# Designing a minibinder against an *Enhygromyxa salina* topoisomerase: a review of the interface

The target is DNA topoisomerase (ATP-hydrolyzing) from *Enhygromyxa salina*, in a sequence that may be a single domain of it. Enzymes of this family use ATP to pass one DNA duplex through another.

Target sequence: MQWCDYAHHRAAPEVTSFCNLMRTHDGGSHVKGFMRGTRDVLRRTFEVADQDELDELTRGLCAVVSVNLIDPAYGAPTKDLLKNPEAHTLVRRAVIDGLSEALAAQPALFEALTKRLADNADESPD

The binder is an 83-residue minibinder with three strands followed by a long helix.

Starting binder sequence: DDDDDDDDVVEGVEVYFIFDDDGDELFLFFKFDAVVDGKRVTVRVIILFMLKPKDDNEERRKRNRKKLFSMMEKEIEKMKKRQ

The predicted pose of the binder on its target:
């Protein structure tokens, strides 16, 4: 019997997304770009490779991602899922550049995330 | 015809920081504009970090989602006025 461990209420990142000012309820390439860029920055900045550490750094993260594109391509006529590959690339770039700057310029953010990693390691009794 | 308007232009990311009144939460706002294949693309990202995650609970998450949604709605309204 396999049991999923989400019962520990690990707060996965919550990402709300828009394309051309309309909600994309199923996300898509811009959301994937956001997640990739965020994880890339956190892995590099804190020199972590362990997925559990990355998950701890993104625990409870809440975000909104909006893109405006001239030629949007969707997975269905309902426009719930964005497909444009350039949205992935551009959102990832924006997140890498922006979050890298934020971590360098805001000691409170860097220190809070550093504390998360330290507390996570120390709170493993046994 | 010359093709001098089809350059890929990437403007640097603009980053804004907003702490909440108690200093427990930090909002990051990224503004990034680019021209790809002669077409303008805009990216706006708002991220909320809880600086003290041990206080995380469902009530606080609901409040924070409303704050983020409201901030993005204000940005969207500004973009409509500029156009």
């Amino acid at each position: 019997m396999q049991w999923c461990d989400y019962a520990h209420h690990r707060a996965a990142p919550e990402v709300t997304s828009f394309c051309n000012l309309m909600r994309t309820h199923d996300g898509g390439s811009h959301v994937k770009g956001f997640m990739r860029g965020t994880r890339d920055v956190l892995r590099r900045t804190f020199e972590v490779a362990d997925q559990d550490e990355l998950d701890e750094l993104t625990r409870g993260l809440c975000a909104v991602v909006s893109v405006n594109l001239i030629d949007p391509a969707y997975g269905a006529p309902t426009k719930d899922l964005l497909k444009n590959p350039e949205a992935h690339t551009l959102v990832r770039r924006a997140v890498i550049d922006g979050l890298s700057e934020a971590l360098a310029a805001q000691p409170a953010l860097f220190e809070a995330l550093t504390k998360r990693l330290a507390d996570n390691a120390d709170e493993s009794p046994d | 015809d010359d093709d001098d308007d089809d350059d890929d232009v990437v403007e640097g990311v603009e980053v804004y920081f907003i702490f909440d009144d108690d200093g427990d939460e930090l909002f990051l706002f990224f503004k990034f504009d680019a021209v790809v294949d002669g077409k303008r693309v805009t990216v706006r990202v708002i991220i909320l970090f809880m600086l003290k995650p041990k206080d995380d609970n469902e009530e606080r998450r609901k409040r924070n989602r409303k704050k983020l949604f409201s901030m993005m709605e204000k940005e969207i309204e500004k973009m409509k006025k500029r156009q």

All structures and all binding outcomes below were computed; none was measured in an experiment.

In the starting model, binder strand 3 ran beside a target strand, with backbone hydrogen bonds from T42, R44, I46 and L48 to target N68, S66, V64 and C62. Binder strands 1 and 2 lay across target helices, where F30 met V95, G98 and L99, and F32 met L90 and A94. Binder helix 1 covered the other side of the target strand, with L68 on C62 and A63 and M72 on F18, V64 and S66. Binder R65 formed a salt bridge with target E14.

Each mutant was compared with the reference, the best design so far. A mutant that ranked higher became the new reference; otherwise its substitutions were dropped.

## Strand 3 beside target C62

The first mutant combined R40→E and L48→F. R40 had only grazed target N68 and I70, while L48 held a backbone hydrogen bond with C62. The mutant ranked level with the reference. E40 still only grazed the same two residues, and F48 kept the backbone bond. Since the backbone makes that bond, it probably tolerated the change of side chain.

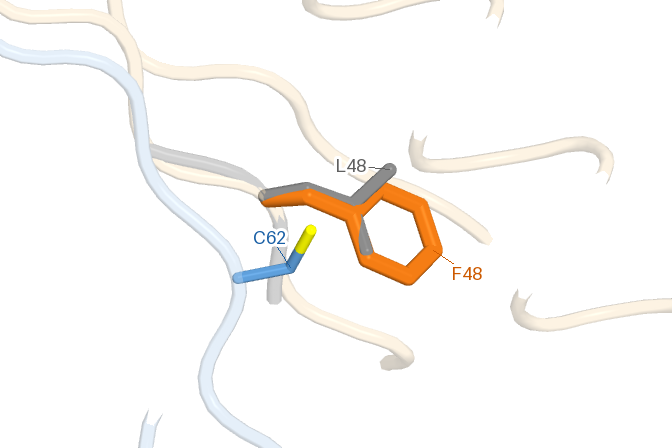
Close-up of L48→F near target C62, with the old side chain gray, the new one orange and the target residue blue. In every panel, a dashed line is a polar contact in that particular model; only those that persist from model to model count as bonds in the text.

L48→F returned alongside F49→Y. F49 had been buried among target L61, L99, L109 and L113. This mutant ranked lower. Y49's side chain hydrogen-bonded to the backbone of L57, but its contact with L99 was gone, as was the salt bridge between binder R65 and target E14. A polar hydroxyl in a greasy pocket may have carried a cost, though the pair was not separated.

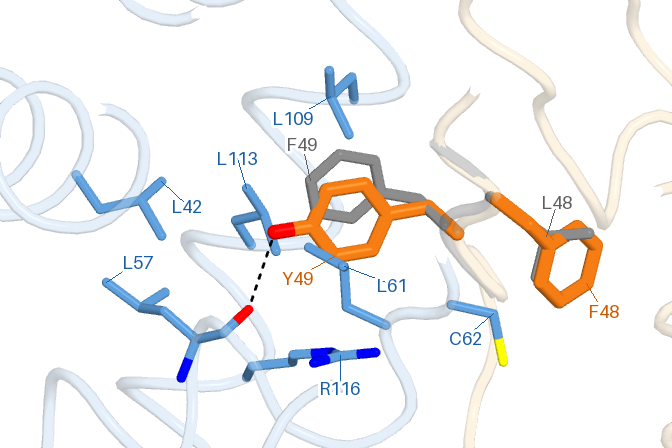
Close-up of F49→Y and L48→F, with target L57, L61, C62, L109 and L113 among the residues drawn.

## Strand 1 along the acidic helix

Next came V15→K and F19→Y. V15 had rested on target G98 and E101, and F19 on Q106 and A108. Predicted binding was essentially unchanged. K15 formed salt bridges with D97 and E101, and Y19 added a hydrogen bond to Q106. Lysine's charge suited this acidic stretch, but the new polar contacts brought no net predicted gain.

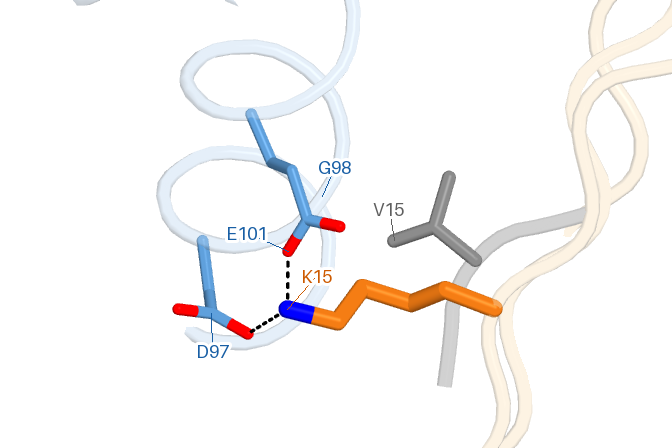
Close-up of V15→K beside target D97, G98 and E101.

## Helix 1 across C62, V64 and F18

Another mutant paired P53→H, in the loop before the helix, with L68→F. P53 had touched target R116, and L68 had covered C62 and A63. The mutant was predicted to bind worse. H53 stayed on R116 and F68 reached V64 as well, but binder F69 lost F18 and M50 lost G60. The larger ring at 68 may have disturbed the packing around it, although P53→H could also have contributed.

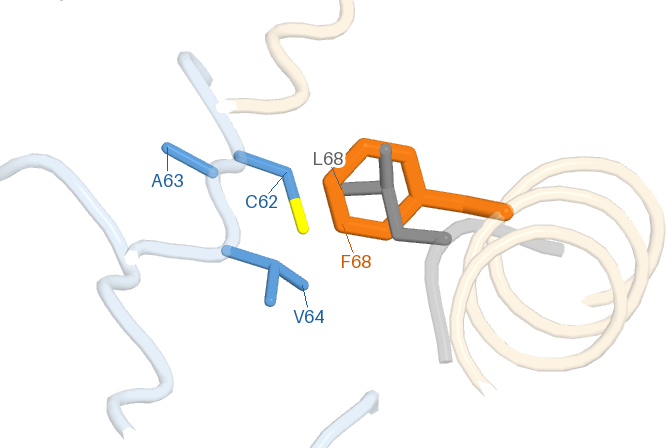
Close-up of L68→F over target C62, A63 and V64.

L68→F was then tried with R65→I, replacing the arginine that paired with target E14. Here too the mutant ranked lower. F68 again covered C62, A63 and V64, while I65 had no lasting contact with the target. Loss of the charge pair with E14 is a plausible reason, but the shared L68→F leaves its share of the blame unsettled.

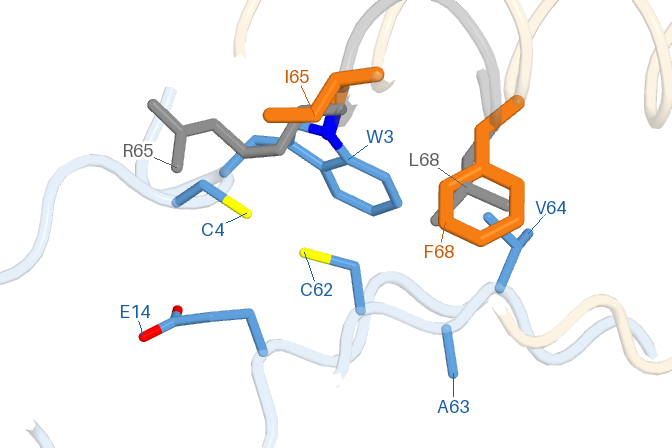
Close-up of L68→F and R65→I, with target E14, C62, A63 and V64 among the residues drawn.

Two substitutions on different faces followed: F32→L, where F32 had met target L90 and A94, and M72→F, where M72 had met F18, V64 and S66. This mutant ranked higher and became the reference, carrying both L32 and F72 forward. L32 kept its two contacts and added R93; F72 kept all three of its own. An aromatic ring beside F18 and a smaller side chain at 32 both look compatible with these surfaces, but the gain belongs to the pair.

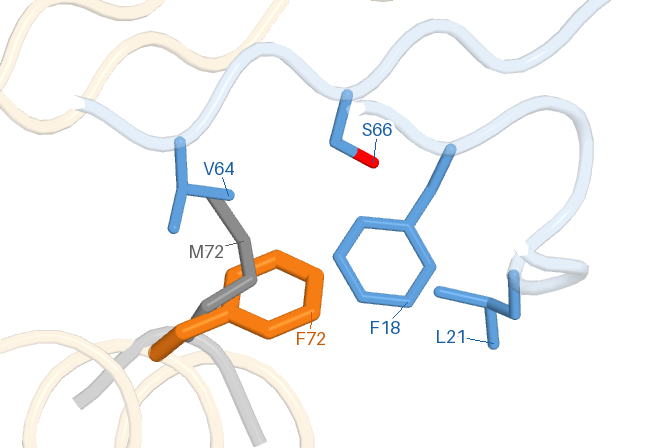
Close-up of M72→F near target F18, L21, V64 and S66.

## The strands facing target L90 and G98

With that reference, F30→I and V41→I were tested together. F30 had packed on target V95, G98 and L99, and V41 on L69 and L90. The result was a tie. I30 sat on A94 and G98, while I41 kept its contacts and added E86. Greasy side chains replaced greasy side chains, which probably explains the small effect.

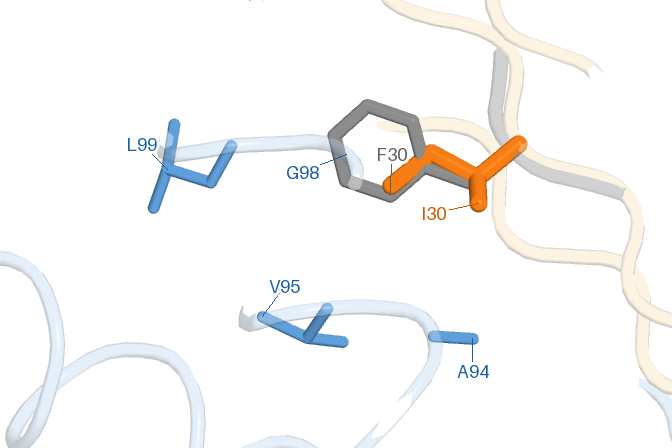
Close-up of F30→I facing target A94, V95, G98 and L99.

The following mutant carried M50→F and R61→Q. M50 had touched target G60 and made a backbone hydrogen bond to R116; R61 lay against R10, an arginine of like charge. It ranked lower. F50 only brushed R116, and Q61 made no more than glancing contacts, including with E14 and G60. Phenylalanine's bulk may have suited position 50 poorly, but the contacts do not show which substitution mattered more.

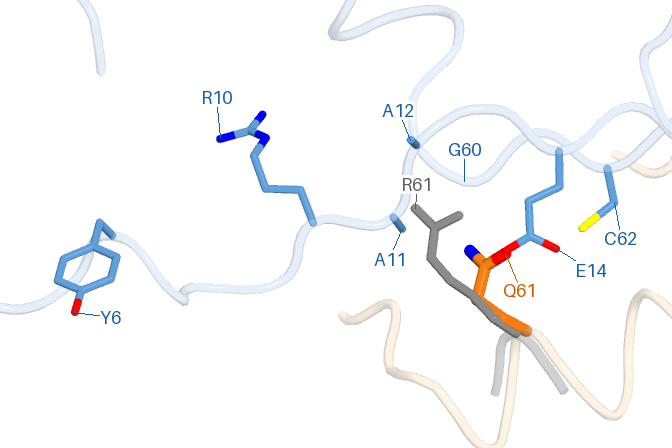
Close-up of R61→Q, with target R10, E14, G60 and C62 among the residues drawn.

V41→I came back with V10→E, at a valine that had touched target R93. Predicted binding held steady. I41 again gained E86 beside L69 and L90, whereas E10 found no stable partner. Opposite charge alone evidently did not secure a modelled contact with R93.

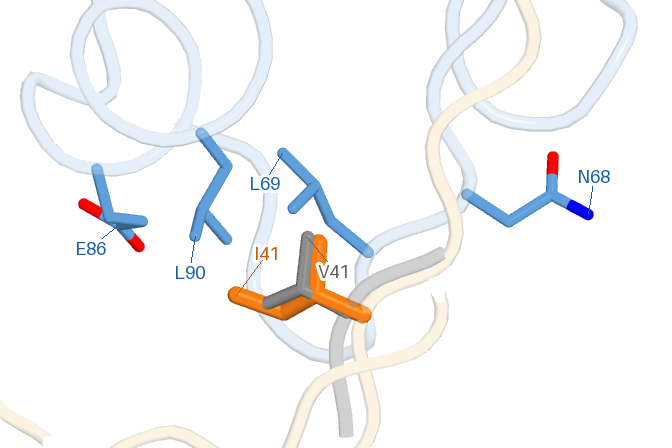
Close-up of V41→I by target N68, L69, E86 and L90.

## The loop, the strand end and the core

In the loop, L51→K replaced a leucine on target L109 and A112, and D56→L replaced an aspartate on R59. The mutant finished level with the reference. K51 lost its steady contacts, while L56 moved onto G60. Why losing the leucine's contacts had so little effect is not clear from the model.

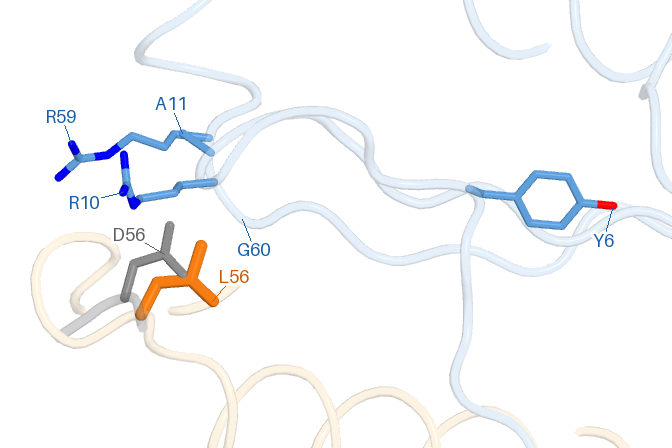
Close-up of D56→L, with target R10, A11, R59 and G60 among the residues drawn.

V45→I and M50→A were made together on strand 3. V45 had packed on target F34 and V95, and M50 had its G60 contact and backbone bond to R116. No clear change in predicted binding resulted. I45 kept F34 but not V95, and A50 barely reached R116. The contacts lost at position 50 were therefore not clearly costly in this pairing.

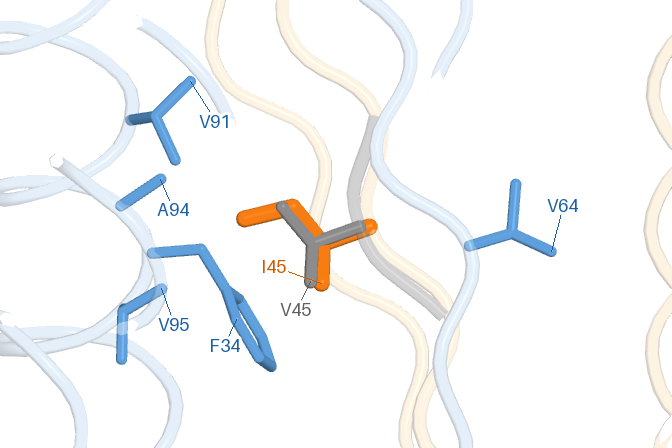
Close-up of V45→I near target F34, V64, V91, A94 and V95.

Position 32 was revisited with L32→F, together with L68→M in helix 1. L32 had covered target L90, R93 and A94; L68 had covered C62, A63 and V64. The mutant was predicted to bind worse. Yet both new side chains kept every listed contact of the old ones, and binder F69 even gained T16 and V64. The contacts do not explain the drop.

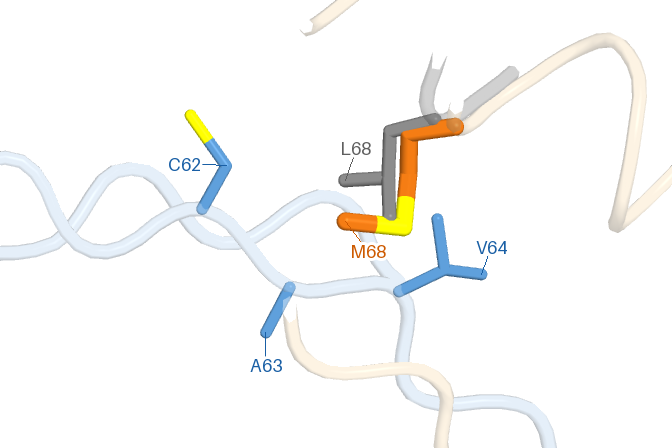
Close-up of L68→M over target C62, A63 and V64.

F30→R and L32→V changed neighboring contacts on strand 2: F30 with target V95, G98 and L99, and L32 with L90, R93 and A94. Overall, the mutant matched the reference. R30 formed salt bridges with D97 and E101 and a side-chain hydrogen bond to the backbone of A94, but V32 barely met A94. New charge pairing may have offset the lost greasy contact.

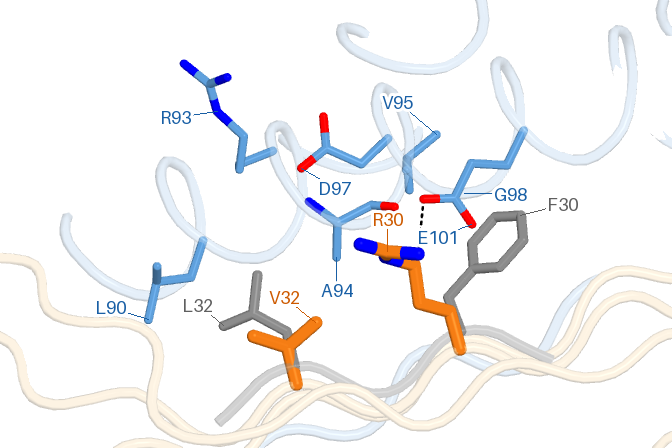
Close-up of F30→R and L32→V, with target L90, A94, D97, G98 and E101 among the residues drawn.

## The helix start and the charged edge

Near the start of helix 1, E58→I and N64→Y were introduced. E58 had no steady target contact, and N64 only grazed C62. The mutant ranked lower. I58 remained without a partner and Y64 still only grazed C62, while binder L68 lost V64. That single lost contact is thin evidence, so the cause stays open.

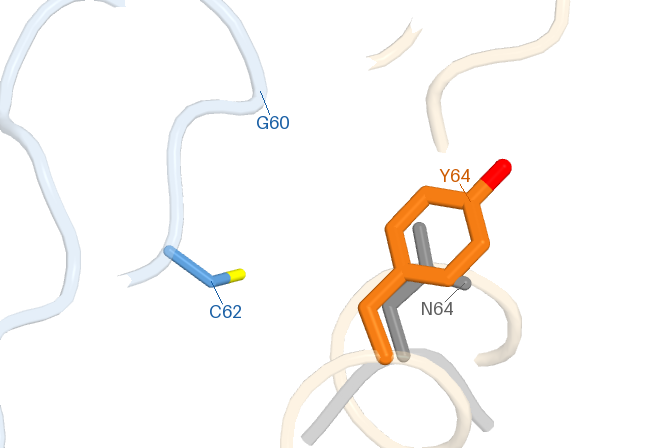
Close-up of N64→Y near target G60 and C62.

K39→V was joined by E58→G. K39 had packed on target I70 and D71 and formed a salt bridge with D71; E58 was again without a contact. This mutant, too, ranked below the reference. V39 held I70 but lost D71, and G58 touched nothing. Loss of the charge pair is a reasonable explanation, though glycine can also loosen a helix.

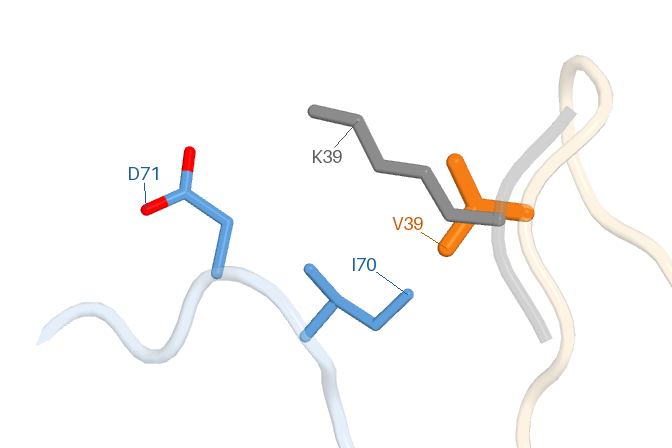
Close-up of K39→V beside target I70 and D71.

V41→E and L48→P both altered strand 3. V41 had packed on target L69 and L90; L48 touched C62 and shared a backbone hydrogen bond with it. The predicted loss was large. E41 kept L69 but sat near E86, a like charge, and P48 touched C4 and C62 without the backbone bond. The binder's modelled placement also shifted. Charge repulsion and lost strand pairing could both have contributed.

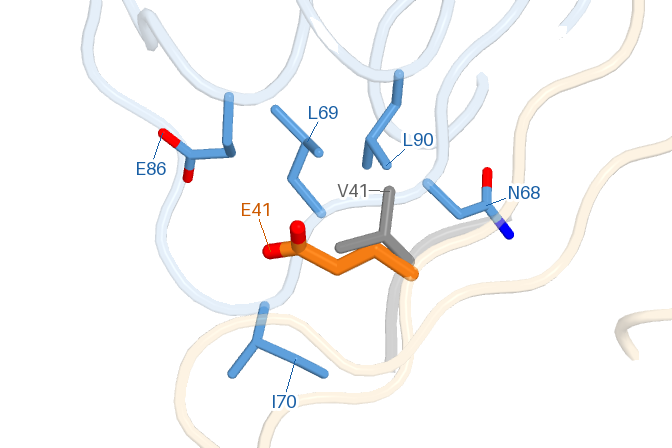
Close-up of V41→E near target N68, L69, I70, E86 and L90.

A milder pair, D56→N and E58→D, revisited the loop and helix start. D56 had packed on target R59, and E58 had no steady contact. The outcome was a tie. N56 only skimmed A11 and G60, and D58 stayed clear of the target. These small polar changes probably disturbed little that mattered to the prediction.

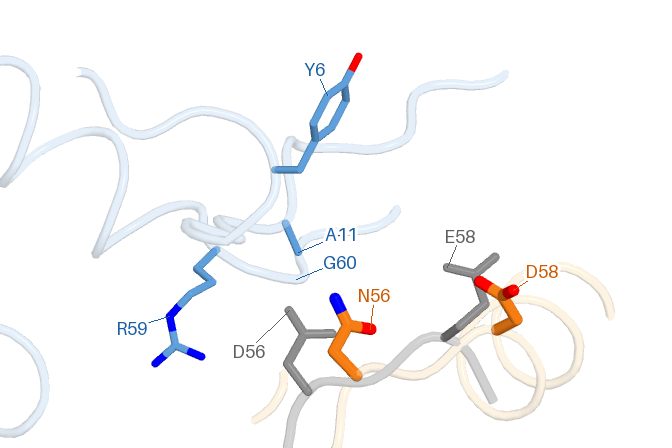
Close-up of D56→N and E58→D, with target A11, R59 and G60 among the residues drawn.

## Back to F18 and the end of strand 3

L32→V was combined with F72→Q. L32 had its contacts with target L90, R93 and A94, and F72 lay on F18, V64 and S66. The mutant ranked lower. V32 kept only A94, while Q72 kept F18 and V64 but lost S66. A polar side chain probably suited the greasy surface of F18 and V64 less well, with the smaller valine a possible second cause.

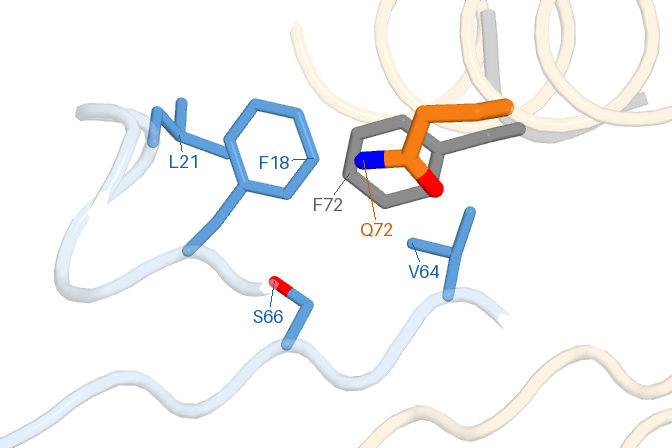
Close-up of F72→Q near target F18, L21, V64 and S66.

F30→I reappeared, now with M50→P. F30 had packed on target V95, G98 and L99; M50 had met G60 and bonded through its backbone to R116. This mutant ranked higher and became the reference, with I30 and P50 carried forward. I30 rested on A94 and G98, and P50 preserved both of M50's contacts. Proline's rigidity may have helped hold the strand end, but the pair does not isolate that effect.

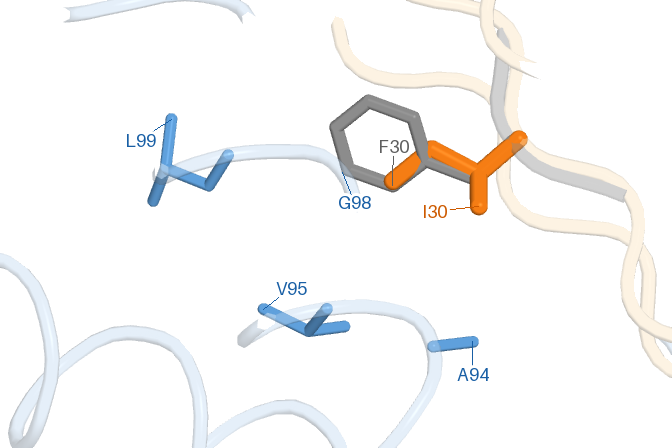
Close-up of F30→I facing target A94, V95, G98 and L99.

The best design overall was this last reference, which differs from the start by F30→I, F32→L, M50→P and M72→F. It ranked far above the starting design, with a confident predicted interface.

Final binder sequence: DDDDDDDDVVEGVEVYFIFDDDGDELFLFIKLDAVVDGKRVTVRVIILFPLKPKDDNEERRKRNRKKLFSMFEKEIEKMKKRQ

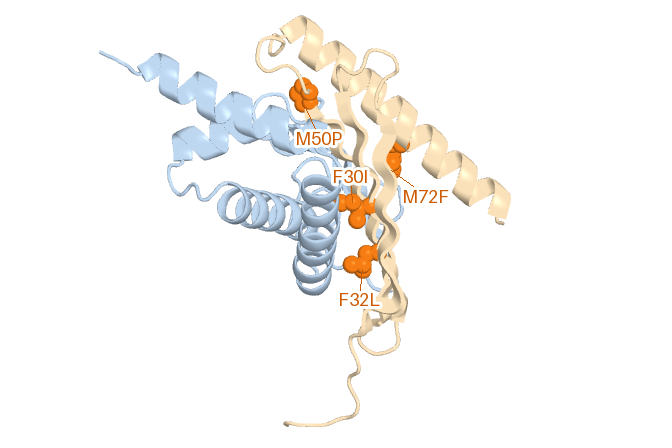
The whole final complex, with the target pale blue, the binder pale orange and the side chains changed from the start shown as orange spheres.

## What this target wants from a binder

The predictions favor a strand that pairs with target C62 to N68 through its backbone, as T42, R44, I46 and L48 do. Proline at 48 is best avoided: it lost the C62 backbone bond in a mutant that fell sharply, though V41→E was present too. Position 41 accepted valine or isoleucine, and a negative charge there risks repulsion from target E86.

Toward the target helices, greasy side chains suit positions 30 and 32. Isoleucine at 30 was level in one pairing and part of a gain in another; arginine was tolerated alongside L32→V. Leucine at 32 is the favored choice, with the evidence against phenylalanine and valine confounded by partner substitutions. Keeping phenylalanine at 49 also looks prudent.

On helix 1, the predictions favor phenylalanine at 72 against F18 and V64, and leucine at 68 over C62, A63 and V64. Both mutants with phenylalanine at 68, and the one with methionine, ranked lower, always with another change present. Positive charge is worth keeping at 39 for target D71 and at 65 for target E14, though neither was tested alone. Proline at 50 is favored in combination with I30, while phenylalanine there is suspect. Positions 10 and 56 appear more forgiving.